Nanobody variants against an NAD(P)-binding domain-containing protein

The target is an NAD(P)-binding domain-containing protein from Eurotatoria.

Target sequence: MATSLDNTKGNIVIVGATGNTGLQLVAQALERNYKVTALVRNPEKLAALEHKHLEVITCDLMNPLELTAHMEGRIAVLSALGQPGLQISAITLYEDSMKSIVTAMRNAKVKRLICVTSFYTKYQPDIYPFKFKLIIRPMIGRHLDSMFIMEEYLEKECQDLDYTIVRPPRLLDDRMIEKEVKVNENGYFFPGESTANRIPRANVARFMLDILKEEKYIRQAVAIDMSAM

Starting nanobody, numbered sequentially along the chain: DVQLVESGGGLVQAGGSLRLSCAASGFTESSYLMYWGRQAPGKGREWVSGVNAENGEIAYAKSVKGRFTISRDNAKNTLYLQMNNLKPEDTALYYCARLYHSSKTKKYWGQGTQVTVSS

Folding the sequences together gives this model.
Amino acid sequence: MATSLDNTKGNIVIVGATGNTGLQLVAQALERNYKVTALVRNPEKLAALEHKHLEVITCDLMNPLELTAHMEGRIAVLSALGQPGLQISAITLYEDSMKSIVTAMRNAKVKRLICVTSFYTKYQPDIYPFKFKLIIRPMIGRHLDSMFIMEEYLEKECQDLDYTIVRPPRLLDDRMIEKEVKVNENGYFFPGESTANRIPRANVARFMLDILKEEKYIRQAVAIDMSAM
Amino acid sequence: DVQLVESGGGLVQAGGSLRLSCAASGFTESSYLMYWGRQAPGKGREWVSGVNAENGEIAYAKSVKGRFTISRDNAKNTLYLQMNNLKPEDTALYYCARLYHSSKTKKYWGQGTQVTVSS
């Protein structure tokens, strides 16, 4: 007779939850009435955040059986691992951690995956803006290559999953901007001048949660950016 | 009804050994993941060791690797944890859990068995 008044939208797993994009994902998911399972290596960055729908779990992302134990009954995995703002030269870390995550998802029968990479992950210098060769490639080219390897893994080996790869430009720590986020389906960037070429992490998190709810871009990669206006 | 019962806990001196058992009953379907977890007083739950029931793959938490061994007896529907070279930090309530293919929303766990390691 006495039933829970729990009307949550389901329980989502967030990896990379202690990074700046991940923190935005956790906060916004809780605001939207999701339950959140945050899988972290160091829970201290989330220690001040107390919420009845938030479970913070210290977990080794390279241990797929451990990950499986925490994915049971979850509806999706959202990943903000390796977001720009840190010069992690973990060349194979993106692919290795994603393989572990995918193994756990398959074991737990969780199909929806939304992960964040970056503009310019595929090496195509003749197509990209001139600043790619001069500035972007020298600064973060190894990071981009490592993300691209992970993207290829998903595209070539994970057709059984409902994955979406989200490719943002330069990330900002500014608060959310109330402007349209433009989408280039299957793009690595936006050719032309119609977009800002930078986006607040809060807007990336909102986009990820929006496409989760709307069930959009299944088995696709999308570039996103703010409108220039 | 589905039930998991842990046993084999107790008080042991540091350096000693214990063997935990987790007997399952009431299950009509095979599990795909079986694992041990533990919770020390005032701390969060910690994953200890697990086995993929479909392919036999085993994994351990770094804190117990080399000291603990997980095994199973499918005929008896029982999961084991052999704990060697026990340390005071291994003191915790140990519980087992199982996940099943027929319902991805179903995870079963027992009441746990207390392990206390004295200095």

All structures and binding outcomes here are computed predictions, not measurements.

1. The starting binder carrying L33I/A59K/K107N is predicted to bind far more weakly. In the parent sequence, Leu33 of CDR1 rests against target Thr68 and Ala69, Ala59 of CDR2 meets target Leu65, and Lys107 of CDR3 hydrogen-bonds to the backbone of target Ala69. The variant cannot be placed reliably, and with all three loops altered, no single mutation can be blamed.

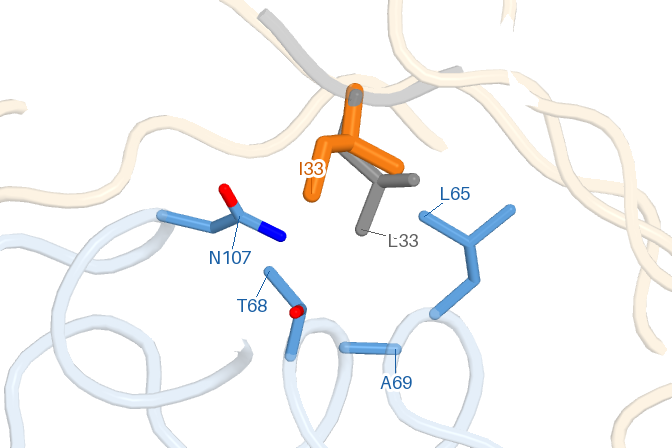
L33I beside target Leu65, Thr68 and Ala69, with the old side chain gray, the new one orange and target residues blue. Only one of the repeated predictions is pictured each time, with dashes for its possible hydrogen bonds; the text counts only contacts that most of the models share.

2. The I58N/L99D/K107I variant also binds much more weakly in the model, with no dependable pose. Binder Ile58 only grazes target Leu65, but Leu99 lies against target Glu72, where an aspartate could be repelled. Isoleucine at binder position 107 also lacks lysine's hydrogen-bonding amine.

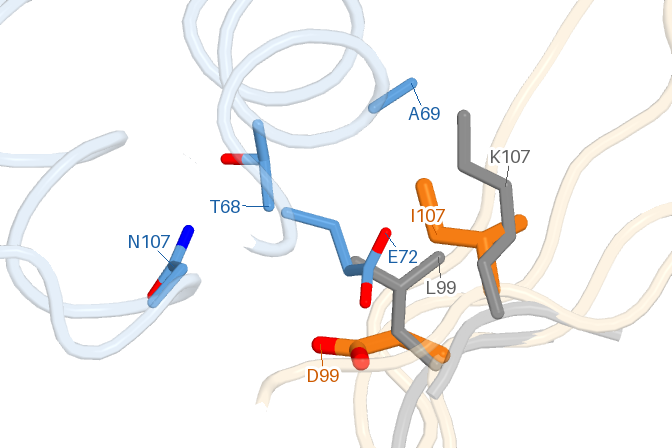
L99D and K107I with target Thr68, Ala69 and Glu72.

3. Swapped into the parent sequence, S30E/A53V/K106G boosts predicted binding and is carried forward. Binder positions 30 and 53 make no lasting target contact before or after, and position 106 just brushes target Glu72 either way. The contacts do not explain the gain, though an effect on loop shape is possible.

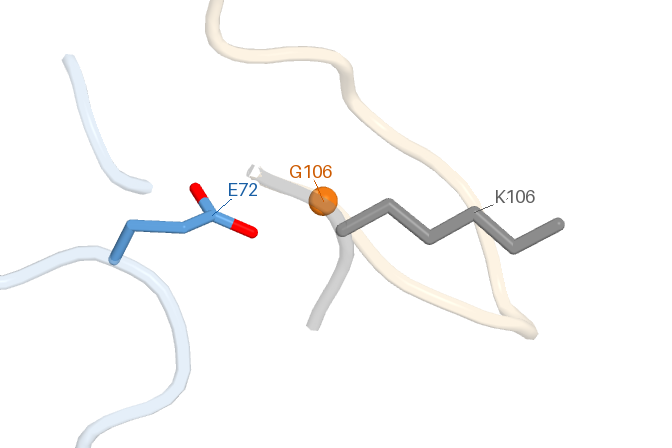
K106G beside target Glu72.

4. Introducing G106R/K107Y sharply lowers predicted affinity. Binder Arg106 gains packing and a salt bridge with target Glu72. Binder Tyr107 keeps the hydrogen bond to the target Ala69 backbone, adds one to the Glu72 backbone and packs against that residue too. These richer contacts do not account for the loss, a reminder that added interactions need not make a better design.

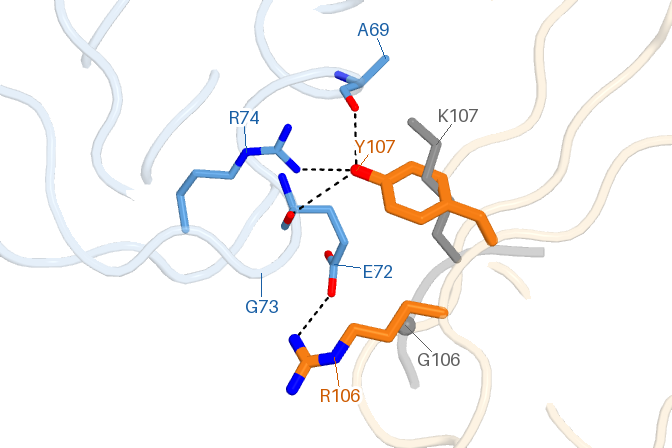
G106R and K107Y with target Ala69, Glu72, Gly73 and Arg74.

5. With Y32V/G106R in place, the binder is expected to bind less well. In the parent sequence, Tyr32 hydrogen-bonds to target Glu72 and lies against target Asn107 and Ala108, whereas valine keeps only the Asn107 contact. Binder Arg106 hardly reaches target Glu72 this time. New packing by binder Leu99 on target Thr68, and by binder Thr105 and Lys107 on target Glu72, apparently fails to make up for the missing ring and hydroxyl.

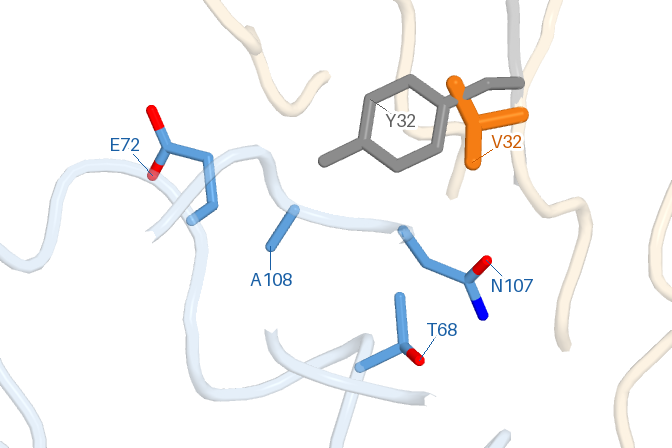
Y32V with target Glu72, Asn107 and Ala108.

6. The binder carrying Y35M/G50Q falls far short of the parent sequence in predicted binding. Binder Tyr35 normally covers target Ala69, and Gly50 sits at the edge of target Leu65. The variant has no trustworthy placement, so either the lost ring or crowding by glutamine could be responsible.

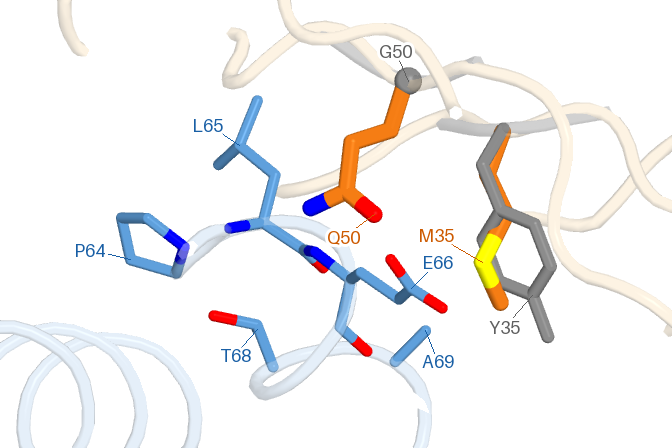
Y35M and G50Q with target Leu65, Glu66 and Ala69.

7. All told, the L99W/K107F variant is modelled to bind far more weakly, and its position is uncertain. Tryptophan may be too bulky where binder Leu99 meets target Glu72, and a phenylalanine side chain cannot reproduce the hydrogen bond from binder Lys107 to target Ala69.

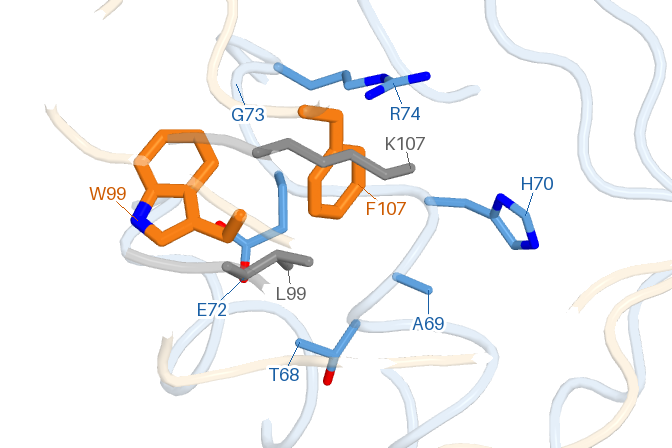
L99W and K107F with target Ala69, Glu72 and Arg74.

8. Placed in the parent sequence, L33Y/L99H improves computed binding, and both mutations are kept. Binder Tyr33 retains leucine's contacts with target Thr68 and Ala69, while also packing against target Leu65 and hydrogen-bonding to its backbone. Binder His99 touches target Ala69 as well as Glu72. Elsewhere, binder Asn52 gains a hydrogen bond to target Asn107, while binder Lys107 loses its bond to target Ala69 and sits near the like-charged target Arg74. Tyrosine's reach along the helix is a plausible source of the gain, but the two mutations are not separated here.

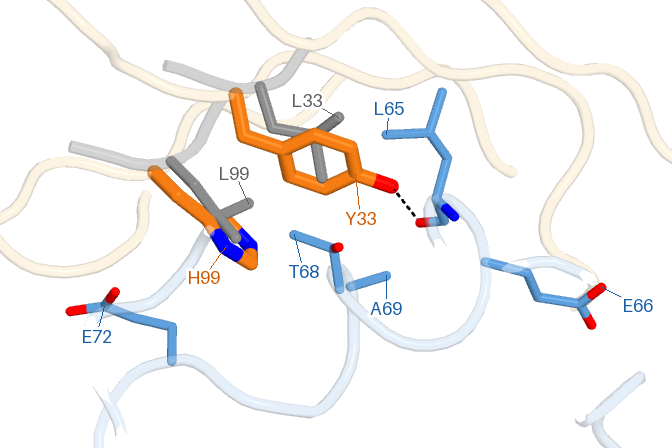
L33Y and L99H with target Leu65, Thr68, Ala69 and Glu72.

9. Introducing N52W/A59Y greatly reduces predicted affinity and leaves no reliable pose. Tryptophan replaces the binder asparagine that bonds to target Asn107, and tyrosine replaces the small alanine against target Leu65. One or both CDR2 sites may lack room for a large ring.

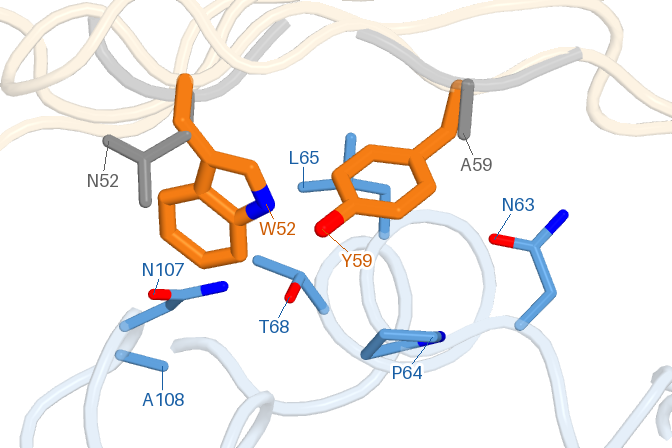
N52W and A59Y with target Asn63, Leu65 and Asn107.

10. With Y33I/H99L/S102V in place, predicted binding is weaker. Binder Ile33 touches target Leu65 and Asn107 but gives up the backbone hydrogen bond and the packing on target Thr68 and Ala69. Binder Leu99 keeps only target Glu72, and binder Val102 skims target Lys109. The binder's Tyr32 also loses its hydrogen bond and packing, which suggests that position 33 helps seat its neighbour.

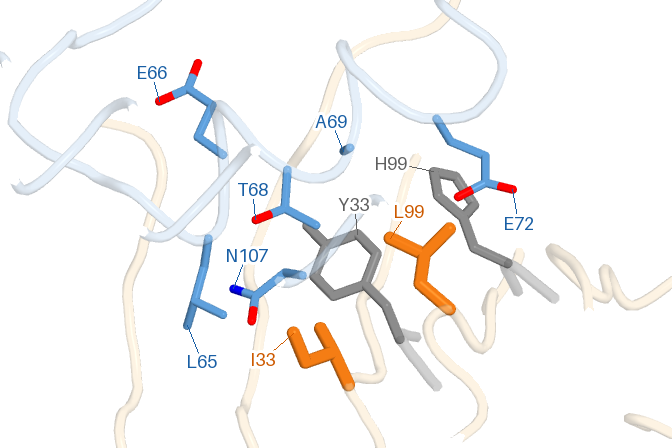
Y33I and H99L with target Leu65, Ala69, Glu72 and Asn107.

11. The binder carrying M34E/H99L outperforms the parent sequence in predicted binding and takes its place. Binder position 34 has no persistent target contact as either residue, and Leu99 covers target Ala69 and Glu72 just as histidine does. Binder Lys107 regains its hydrogen bond to the target Ala69 backbone and is no longer close to target Arg74, which may explain the gain. H99L also appears in variant 10, so that loss probably reflects its companion mutations.

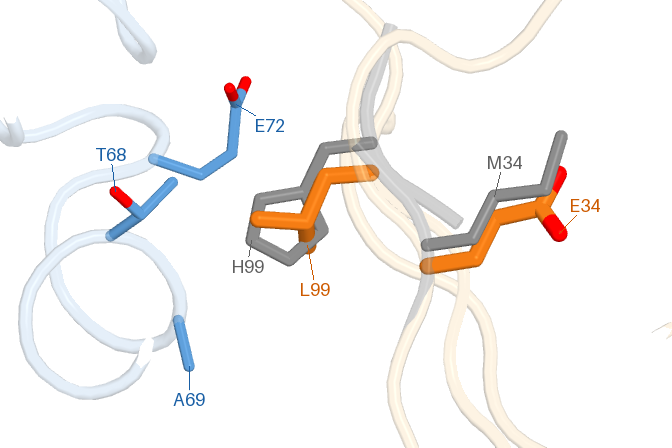
M34E and H99L with target Thr68, Ala69 and Glu72.

12. The Y32V/Y33V/L99Q variant is computed to bind far more weakly, with no settled placement. The binder loses both tyrosines that hydrogen-bond to target Glu72 and Leu65, and valine probably cannot fill the space of either ring. Glutamine also puts a polar group where leucine meets target Ala69.

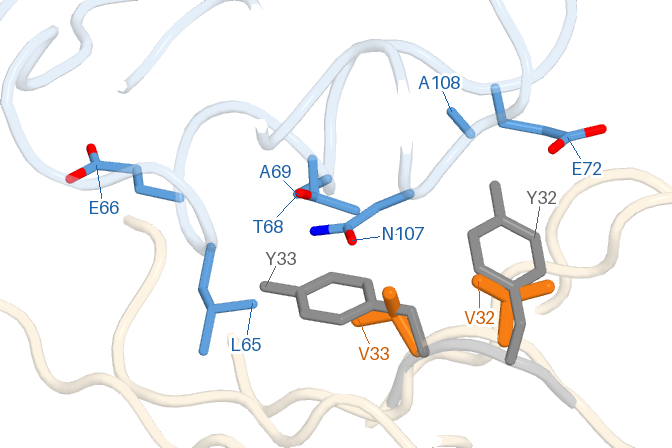
Y32V and Y33V with target Leu65, Ala69, Glu72 and Asn107.

13. Swapped into the parent sequence, Y35M/S102P severely impairs predicted binding, and the pose is unresolved. Binder Ser102 makes only glancing contact with target Glu72, though proline could distort CDR3. As in variant 6, removing the binder's Tyr35 ring from target Ala69 accompanies a large loss, which implicates it without isolating it.

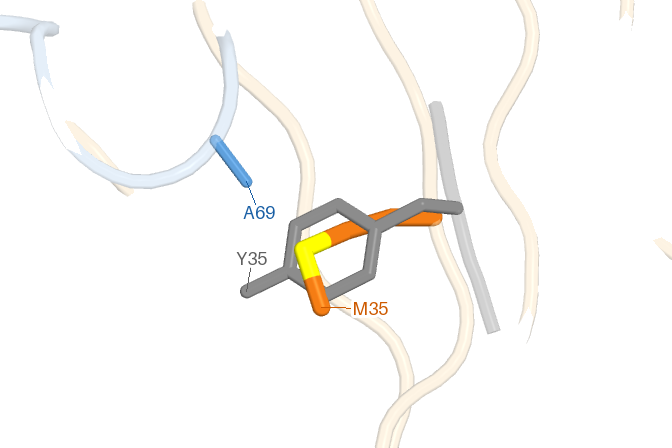
Y35M beside target Ala69.

14. Introducing H101L/K107W lowers modelled affinity by a wide margin. In the parent sequence, His101 leans on target Lys109 and binder Lys107 bonds to the target Ala69 backbone. No credible pose emerges, but hydrophobic replacements may suit these polar partners poorly.

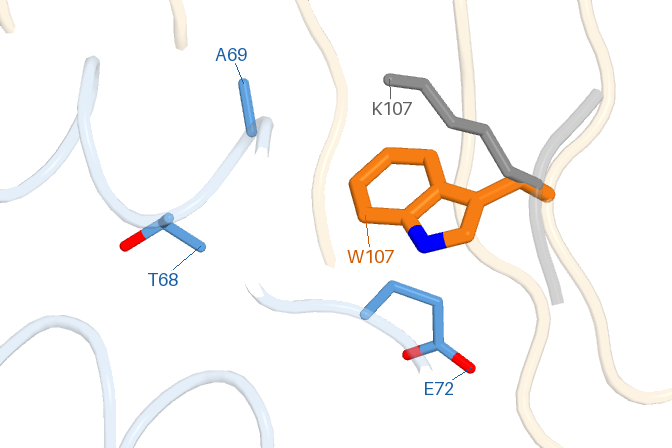
K107W with target Thr68, Ala69 and Glu72.

15. With Y33V/H101D/K107F in place, the binder is expected to bind much worse and cannot be positioned with confidence. Aspartate might in principle pair with target Lys109. Any such benefit seems outweighed by replacing binder Tyr33 and Lys107, which both hydrogen-bond to the target's backbone.

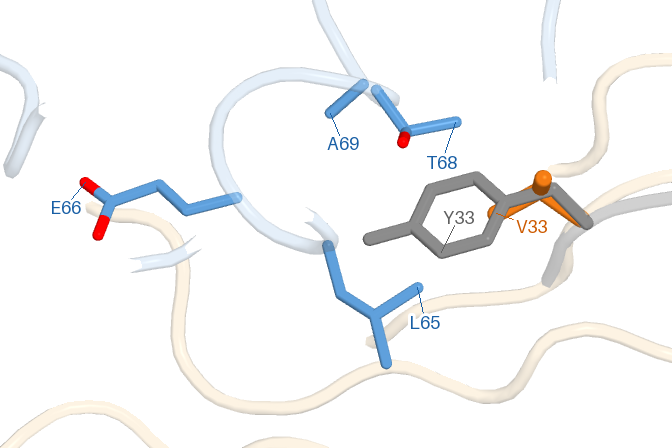
Y33V with target Leu65, Thr68 and Ala69.

16. The binder carrying N52E/T105V trails far behind the parent sequence in predicted binding, and its placement is unclear. Binder Thr105 has no stable target contact, so suspicion falls on Asn52 and its hydrogen bond to target Asn107. Glutamate is longer and charged, and lacks the amide donor, although an effect of valine on CDR3 cannot be excluded.

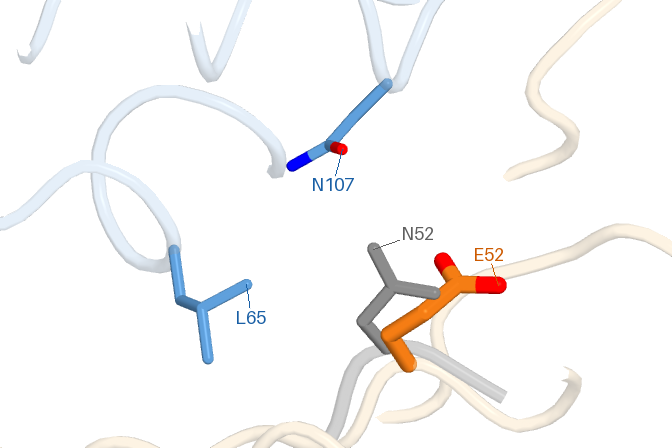
N52E with target Leu65 and Asn107.

17. The Y33N/T105R variant binds far more weakly in the model. Binder Asn33 keeps only the packing against target Leu65, and Arg105, like threonine, finds no steady partner. The binder shifts, and although its Lys107 now rests on target Glu72, its Tyr32 loses target Glu72, Asn107 and Ala108. As in variant 10, a smaller residue at position 33 appears to unseat its neighbour.

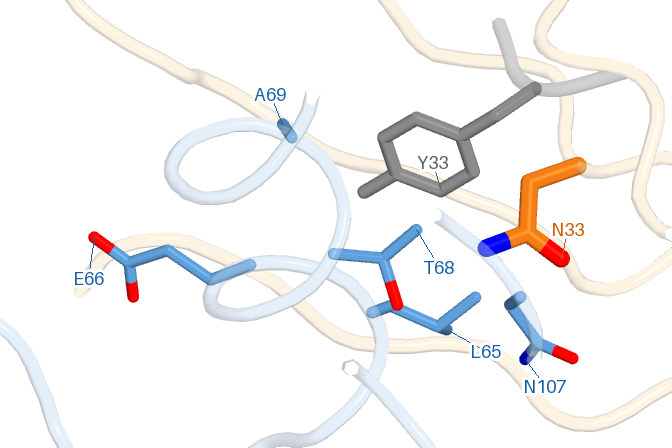
Y33N with target Leu65, Thr68, Ala69 and Asn107.

The best design is variant 11, which carries S30E/L33Y/M34E/A53V/K106G relative to the start and is predicted to bind far better than it.

Final sequence: DVQLVESGGGLVQAGGSLRLSCAASGFTEESYYEYWGRQAPGKGREWVSGVNVENGEIAYAKSVKGRFTISRDNAKNTLYLQMNNLKPEDTALYYCARLYHSSKTGKYWGQGTQVTVSS

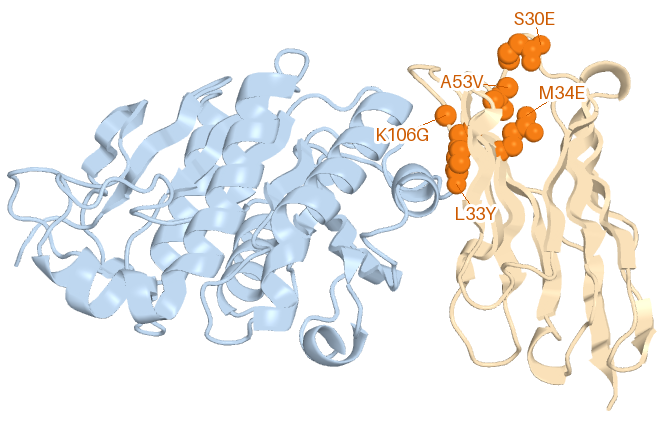
The whole final complex, with the target pale blue, the binder pale orange and side chains that differ from the start as orange spheres.

The predictions favor a binder that covers the target's helical Leu65, Thr68 and Ala69 with aromatic rings and places hydrogen bonds around them. In CDR1, that means Tyr33 along this helix, Tyr35 on target Ala69, and Tyr32 spanning target Glu72, Asn107 and Ala108. In CDR2, they favor the neutral amide of Asn52 facing target Asn107, and small residues at positions 50 and 59. In CDR3, they favor leucine at position 99, with histidine tolerated, plus His101 against target Lys109 and Lys107 bonding to the target Ala69 backbone.

The binder's framework adds contacts that no variant tests: Arg45 forms a salt bridge with target Glu55, Trp47 lies on target Asn63, Leu65 and Glu66, and the Tyr60 backbone bonds to target Asn63.

The predictions argue against shrinking the CDR1 tyrosines, adding bulk at binder positions 50, 52, 59 or 99, placing acids at 52, 99 or 101, and replacing binder Lys107. Every variant combines mutations, so each of these preferences remains an inference.